# Tuning an antibody Fv against SUMO

The starting design was an antibody Fv set against one strand and the neighbouring helix of small ubiquitin-related modifier (SUMO).

Target: NDHINLKVVGQDGSEVQFKIKRHTPLSKLMKAYCEHQGLPMRQITFQFDGQPINETDTPAQLEMEDEDTIDVFQQQTRGVY

Starting design: VH: EVQLQESGPSLVKPSQTLSLTCSVTGDSDPDKLYSWIRKFPGNKLEYMGYILDTIAMHYHPSLKSRISITRDTSKNQYYLQLNSVTTEDTATYYCARFPFEYWGQGTSVTVSS VL: DIVLTQSPATLSVTPGDSVSLSCRASQSVSNKLHWYQQKSHESPRLLIKYTNTLESGIPSRFSGSGSGTDFTLSINSVETEDFGMYFCQQTGGANTTFGGGTKLEIK

Predicted starting complex, target first:
Amino acid sequence: NDHINLKVVGQDGSEVQFKIKRHTPLSKLMKAYCEHQGLPMRQITFQFDGQPINETDTPAQLEMEDEDTIDVFQQQTRGVY
Amino acid sequence: EVQLQESGPSLVKPSQTLSLTCSVTGDSDPDKLYSWIRKFPGNKLEYMGYILDTIAMHYHPSLKSRISITRDTSKNQYYLQLNSVTTEDTATYYCARFPFEYWGQGTSVTVSS
Amino acid sequence: DIVLTQSPATLSVTPGDSVSLSCRASQSVSNKLHWYQQKSHESPRLLIKYTNTLESGIPSRFSGSGSGTDFTLSINSVETEDFGMYFCQQTGGANTTFGGGTKLEIK
């Protein structure tokens, strides 16, 4: 009960699952996802229930439950930043 | 330079828990991803999962119900626990650091009565 | 999971030959395809990362190419130390997967 499993779903339908403590900032999960996928974090938005996840949000604060889904969207911008 | 070494039992009985340790020297960076990979007889490699620091973990779905990967920061060691093993878990187990330029030498585990 | 199919399964060559090893992915993995060498009783050794980036300390006779679903590892003038297993790995999909391997053996 100290940990929950969260699914991170990309726009291509891919799904990556993480086990994280309920009181850990989700920025740790977002960093791990981007590092493993080779994606630039600044070009990615993570959402839960249609709302952007902030760096300091925790699963407990967002009332996430086991097997909840986080959606990943790549922001298309002109040029590299 | 970074060195990884796996340790643990070479023989485990079916239905028991396999517990392995990955000892890391030369790297204490908590922002690196550490993974467990195993190689079955017949040269098939299976990615098992990874951990970032002590708080973000990913497990292959086929193992999710039986696997745990953890870290002890004071010893700079990473641990694999695999519950309810069967003979199909017989393999050489490796720890590695993403993007997998550093691998341990591997530890052979046989699951047999 | 994304399936990586390596071909051929076995490649028998004489030292000095140049060879190409194929890895095909069931879905696009962008450039996130890596190549490893593994000799008997040794751990895998990273050769090429992200399709075509040679890992430090790897001889320049190794090179990688491809994109999306079709990838190639090339060895120019095979040396006796090159015999062994070669695996491709993708990190672009939901779960990391490896190919079944190509055995490079002396003819």

Numbering runs sequentially along each chain, without an antibody scheme. All structures and binding outcomes here were computed, and none was measured.

In heavy-chain CDR-H2, Tyr50, Leu52, Ile55 and His58 covered the target from Val16 and Phe18 across to the helix, while Met57 made a backbone hydrogen bond with target Lys19. Heavy-chain Asp31, Leu33 and Phe98 lay along that helix, and the light chain met its end at target Gln37. Each step was compared with the working design, the best up to that point.

## 1. Heavy-chain 52 and 58

With isoleucine in place of heavy-chain Leu52 and threonine in place of His58, the Fv was predicted to bind more weakly. Leucine had rested on target Ala32, and histidine on target Val16 and Phe18. Both replacements branch close to the backbone and may have fitted less well, but no reliable pose emerged. The starting design was kept.

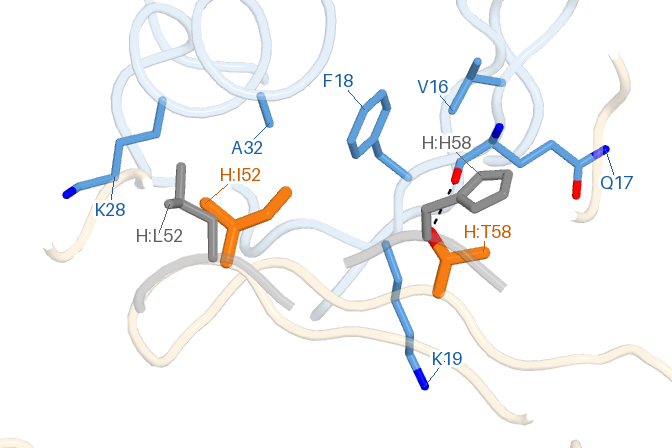
Heavy-chain Ile52 and Thr58 near target Val16, Phe18 and Ala32, with old side chains gray, new ones orange and target residues blue. The close-ups each come from a single predicted structure, whose polar contacts are dashed; some don't hold up in repeat predictions, and the text doesn't count them.

## 2. Heavy-chain 33 and 98

Valine in place of heavy-chain Leu33 and histidine in place of Phe98 weakened predicted binding and were dropped. Both original residues had touched target His36, with leucine also reaching Glu35. Less nonpolar cover for the helix is a possible cause, though the complex could not be modelled with confidence.

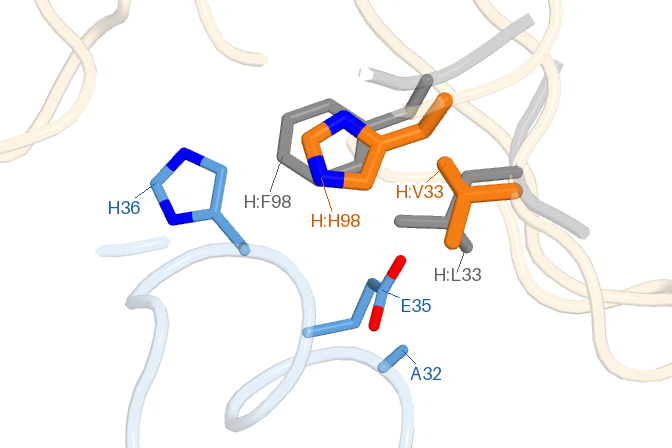
Heavy-chain Val33 and His98 beside target Glu35 and His36.

## 3. Heavy-chain 50 and light-chain 95

Histidine in place of heavy-chain Tyr50, with phenylalanine in place of light-chain Asn95, was predicted to bind more weakly. Tyrosine had spanned target Phe18 and His36, whereas asparagine only grazed target Glu15. The new placement was too uncertain to implicate either change, and neither was kept.

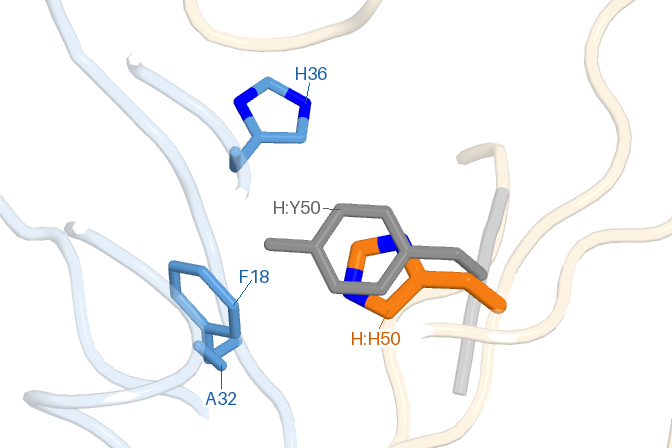
Heavy-chain His50 with target Phe18, Ala32 and His36.

## 4. Heavy-chain 55 and 59

Valine in place of heavy-chain Ile55 and leucine in place of Tyr59 left predicted binding about the same. Isoleucine had touched target Thr24 and Lys28; valine lay against target Phe18, Ile20, Lys28 and Leu29. Leucine lost tyrosine's faint contact with the target strand. The new hydrophobic packing brought no net benefit, so the working design stood.

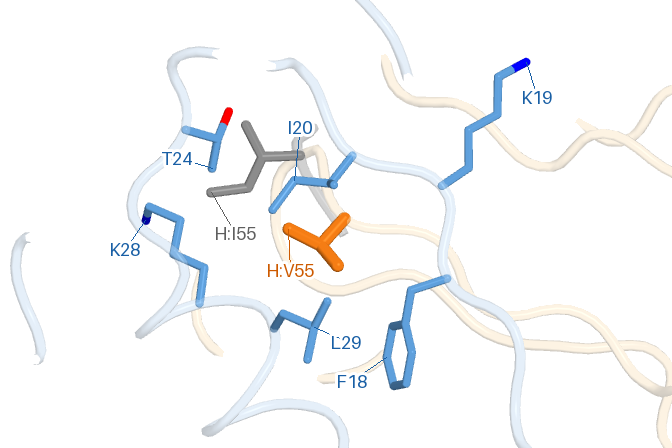
Heavy-chain Val55 among target Phe18, Ile20, Lys28 and Leu29.

## 5. Heavy-chain 31 and 50, light-chain 32

This step put tyrosine in place of heavy-chain Asp31, glycine in place of heavy-chain Tyr50 and arginine in place of light-chain Lys32, and the Fv was predicted to bind about as tightly as before. The salt bridge to target Lys31 vanished, and neither glycine nor arginine held a lasting contact. Gains elsewhere, including a backbone hydrogen bond from heavy-chain His58 to target Gln17, may have compensated. Nothing was carried forward.

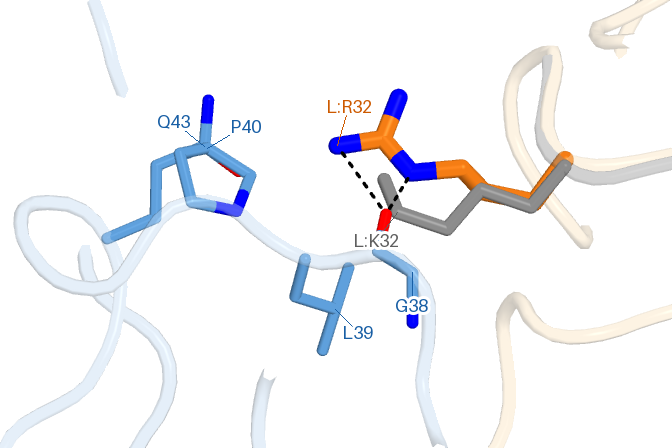
Light-chain Arg32 near target Gly38, Leu39 and Pro40, with the old binder overlaid on the new pose.

## 6. Heavy-chain 50 and 52, light-chain 95

Weaker binding was predicted for glutamine in place of heavy-chain Tyr50, glutamate in place of heavy-chain Leu52 and glycine in place of light-chain Asn95. Glutamate put a charge where leucine had covered target Ala32, which could be costly if buried. No dependable pose supported that inference, and the changes were discarded.

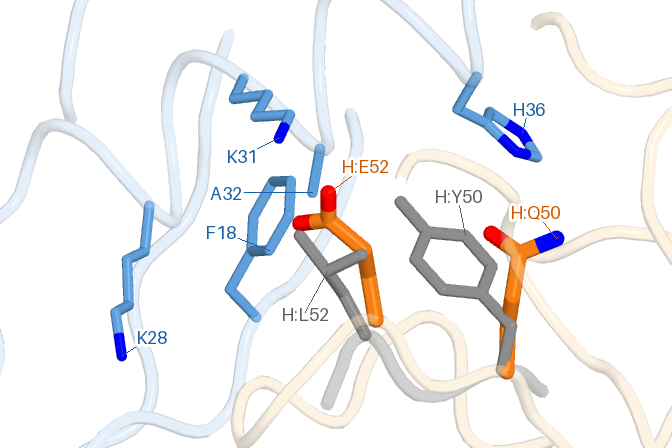
Heavy-chain Gln50 and Glu52 near target Phe18, Ala32 and His36.

## 7. Heavy-chain 50 and 98

Histidine in place of heavy-chain Tyr50, now paired with leucine in place of Phe98, gave weaker predicted binding. Both original rings had lain against target His36, so its surroundings changed on two sides. The docking was uncertain, leaving the cause open, and the pair was set aside.

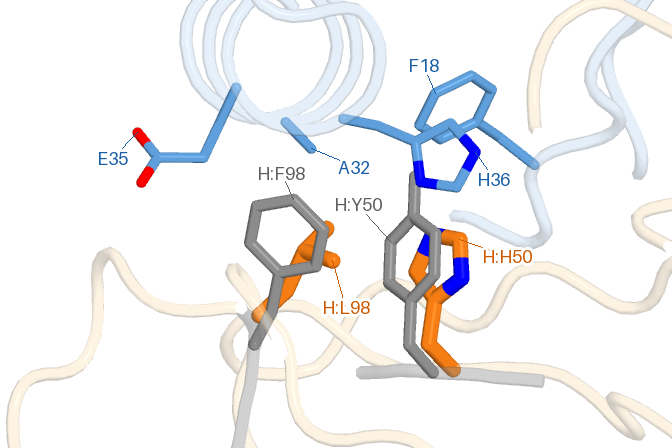
Heavy-chain His50 and Leu98 around target Phe18, Glu35 and His36.

## 8. Heavy-chain 33 and 58

An Fv with isoleucine in place of heavy-chain Leu33 and tyrosine in place of His58 was predicted to bind more weakly and was not retained. Isoleucine is as hydrophobic as leucine but branches earlier, which might disturb the fit against target Glu35 and His36. Without a credible pose, this remained conjecture.

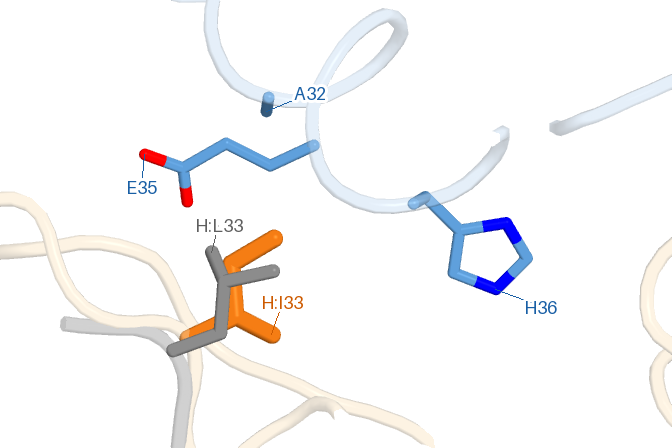
Heavy-chain Ile33 beside target Ala32, Glu35 and His36.

## 9. Heavy-chain 52 and 55, light-chain 32

Tryptophan in place of heavy-chain Leu52, leucine in place of heavy-chain Ile55 and arginine in place of light-chain Lys32 lowered predicted affinity. Tryptophan may have been too bulky for leucine's space over target Ala32, although the model settled on no clear arrangement. The working design stayed as it was.

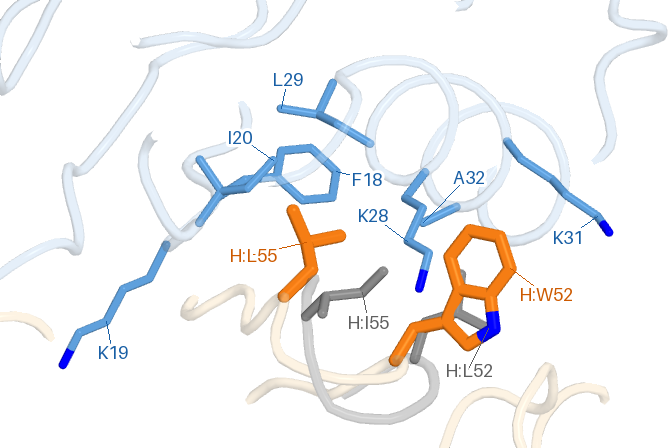
Heavy-chain Trp52 and Leu55 near target Ile20, Lys28 and Ala32.

## 10. Heavy-chain 33, 57 and 59

Arginine in place of heavy-chain Leu33, tryptophan in place of Met57 and glutamate in place of Tyr59 were together predicted to bind more weakly. Arginine replaced a nonpolar helix contact, while the other changes fell at or beside the backbone pairing with target Lys19. No trustworthy pose showed which mattered, and all were dropped.

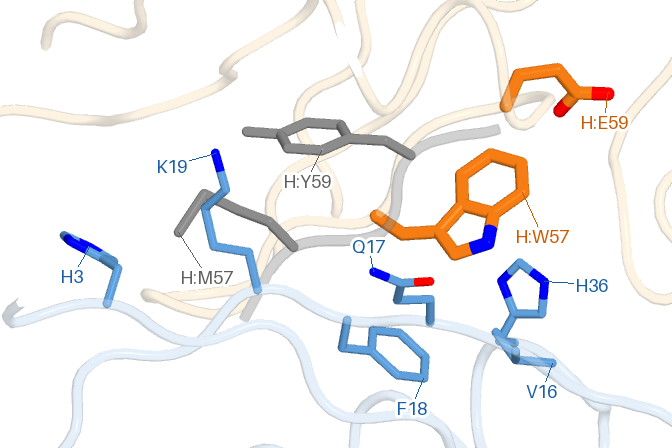
Heavy-chain Trp57 and Glu59 along target Gln17, Phe18 and Lys19.

## 11. Heavy-chain 58 and light-chain 32

With tyrosine in place of heavy-chain His58 and arginine in place of light-chain Lys32, the Fv was predicted to bind more tightly, and it became the working design. The pose shifted, with tyrosine lying on target Gln17 instead of Val16 and Phe18. Arginine kept lysine's hydrogen bond to the target Gln37 backbone, engaged that side chain too, and formed a salt bridge with target Asp12, as its broad guanidinium group allows. Heavy-chain Lys32 also paired with target Glu35. Each change had appeared earlier in sets that brought no gain, so their companions seemed to matter.

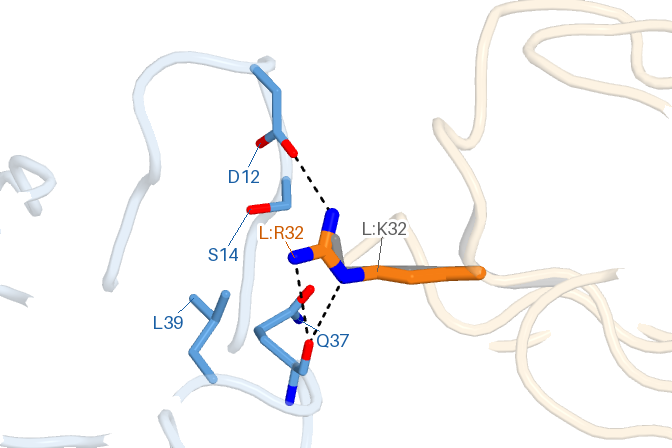
Light-chain Arg32 with target Asp12 and Gln37, the old binder superimposed on the new pose.

## 12. Heavy-chain 34, 54 and 56

Tryptophan in place of heavy-chain Tyr34, aspartate in place of Thr54 and valine in place of Ala56 were predicted to bind far more tightly, and all were carried forward. Alanine had touched target Phe18 and Ile20; valine's extra methyl groups also reached target Lys28, Leu29 and Ala32. Aspartate made a salt bridge and a backbone hydrogen bond with target Lys21, where threonine had no stable contact. Position 34 stayed off the target. Filling the groove between strand and helix while pairing a nearby charge plausibly explained the gain, but no change was tested alone.

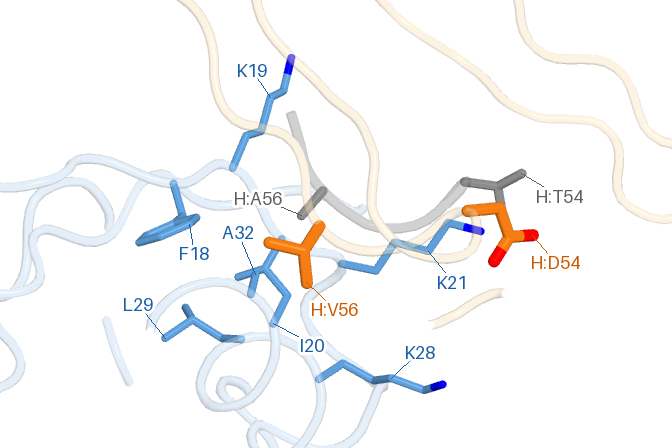
Heavy-chain Asp54 and Val56 with target Phe18, Ile20, Lys21, Leu29 and Ala32.

## 13. Heavy-chain 50 and light-chain 32

Predicted binding was essentially unchanged by tryptophan in place of heavy-chain Tyr50 and proline in place of light-chain Arg32. Like tyrosine, tryptophan covered target Phe18 and hydrogen-bonded to His36, and it also reached target Ala32. Proline, which has no donor, lost arginine's bonds to the backbone of target Gln37 and Gly38. Gains and losses may have cancelled, and the working design was retained.

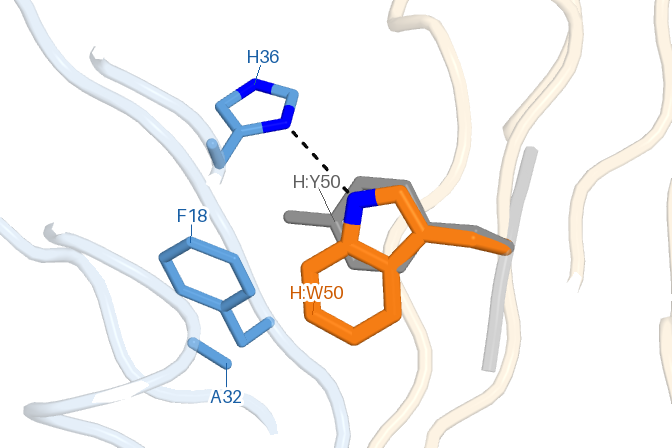
Heavy-chain Trp50 against target Phe18, Ala32 and His36.

## 14. Heavy-chain 58 and light-chain 92

The Fv carrying aspartate in place of heavy-chain Tyr58 and alanine in place of light-chain Gly92 was predicted to bind far more weakly. Tyrosine by then covered target Val16, Phe18 and His36. Aspartate kept only Val16, adding a backbone hydrogen bond to target Gln17, while alanine lost glycine's slight touch on target Gln37. Trading a ring for a charge beside a nonpolar patch was the likelier cost. Both were rejected.

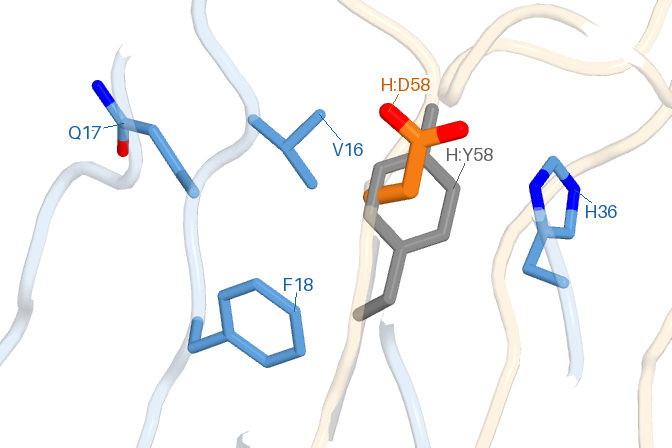
Heavy-chain Asp58 near target Val16, Gln17, Phe18 and His36.

## 15. Heavy-chain 55 and 57

Serine in place of heavy-chain Ile55 and glutamate in place of Met57 were predicted to bind more tightly, and both entered the working design. Serine kept only target Thr24, giving up isoleucine's contacts with Ile20, Lys21 and Lys28, while heavy-chain Asp53 gained packing on target Lys28. Glutamate preserved methionine's backbone bond and packing with target Lys19. Negative charge may have suited this lysine-rich surface, but glutamate formed no salt bridge, and the contacts did not fully explain the gain.

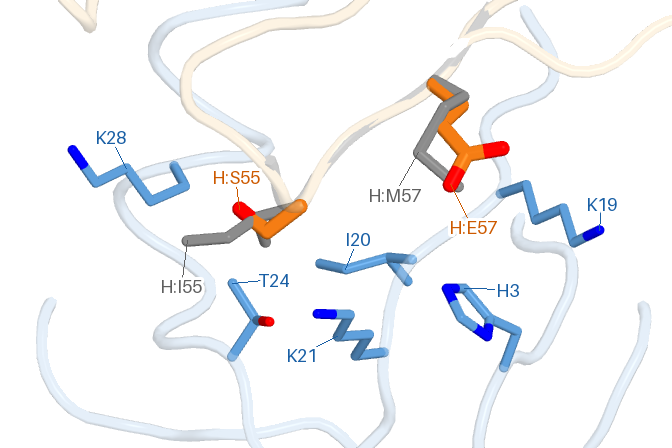
Heavy-chain Ser55 and Glu57 beside target Lys19, Thr24 and Lys28.

## 16. Heavy-chain 33 and 50, light-chain 93

Phenylalanine in place of heavy-chain Leu33, methionine in place of heavy-chain Tyr50 and tyrosine in place of light-chain Gly93 gave weaker predicted binding. Phenylalanine extended leucine's helix packing to target Lys31, and the new tyrosine made a backbone bond with target His36. Methionine, however, lost target Phe18 and the hydrogen bond to His36, and heavy-chain Asp31 lost its salt bridge to target Lys28. The losses may have outweighed the gains, and the set was dropped.

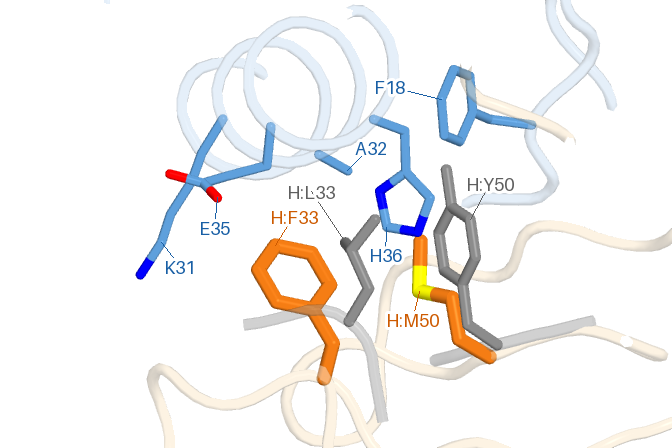
Heavy-chain Phe33 and Met50 near target Phe18, Lys31, Glu35 and His36.

## 17. Heavy-chain 31, 55 and 56

With histidine in place of heavy-chain Asp31, tyrosine in place of Ser55 and isoleucine in place of Val56, the Fv was predicted to bind far more weakly. Histidine lost the salt bridges to target Lys28 and Lys31. Tyrosine added contact with target Lys28, but isoleucine missed target Ala32, and heavy-chain Leu33 lost target Ala32 and His36. Lost charge pairing and extra bulk may together have unseated the helix contacts. None was kept.

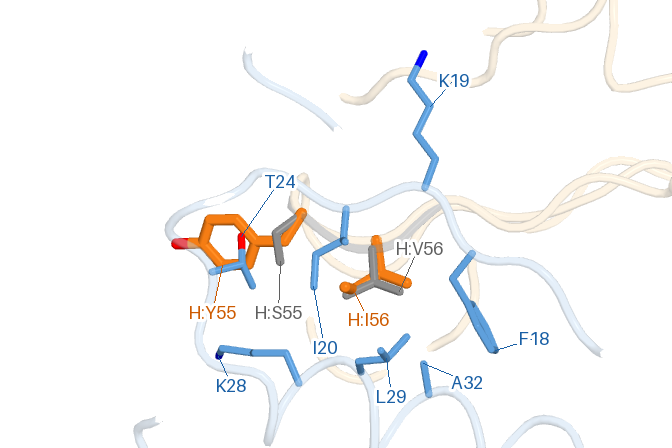
Heavy-chain Tyr55 and Ile56 among target Phe18, Thr24, Lys28 and Ala32.

## The final design and what the target wants

The best design came from step 15. It had a confidently modelled interface and was predicted to bind far more tightly than the start. It carried heavy-chain Trp34, Asp54, Ser55, Val56, Glu57 and Tyr58, plus light-chain Arg32.

Final design: VH: EVQLQESGPSLVKPSQTLSLTCSVTGDSDPDKLWSWIRKFPGNKLEYMGYILDDSVEYYHPSLKSRISITRDTSKNQYYLQLNSVTTEDTATYYCARFPFEYWGQGTSVTVSS VL: DIVLTQSPATLSVTPGDSVSLSCRASQSVSNRLHWYQQKSHESPRLLIKYTNTLESGIPSRFSGSGSGTDFTLSINSVETEDFGMYFCQQTGGANTTFGGGTKLEIK

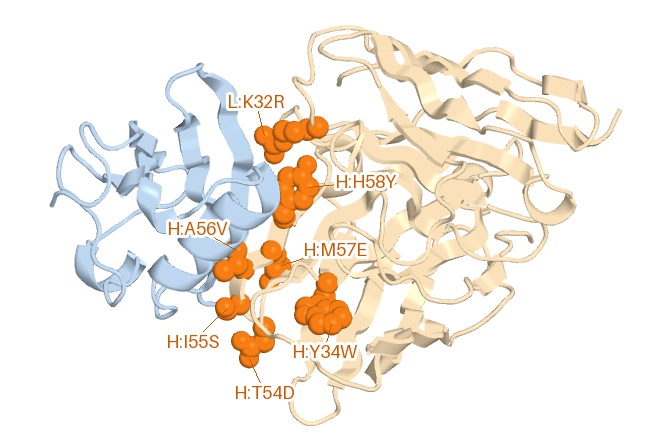
The whole final complex, with the target pale blue, the binder pale orange and side chains that differ from the start as orange spheres.

The predictions favored a compact hydrophobic residue, valine at heavy-chain 56, in the groove lined by target Phe18, Ile20, Leu29 and Ala32. Tyrosines at heavy-chain 50 and 58 covered target Phe18 and His36, although sets with tryptophan or even glycine at 50 were tolerated. Every set replacing heavy-chain Leu33, Leu52 or Phe98 along the helix fared worse.

Around this core, they favored acidic residues near the target's lysines: heavy-chain Asp31 and Asp53 paired with target Lys28, and Asp31 also with target Lys31. The bridge from heavy-chain Asp54 to target Lys21 was absent from the final model. Heavy-chain 57 supplied backbone pairing with target Lys19, and a small serine sufficed at 55. At the helix end, heavy-chain Lys32 met target Glu35, and light-chain Arg32 donated a hydrogen bond to target Gln37.

The predictions argued against charge at heavy-chain 33, 52 or 58, and against extra bulk at 52 or 55, or beyond valine at 56. Because changes always came in groups, these preferences remained inferences about combinations.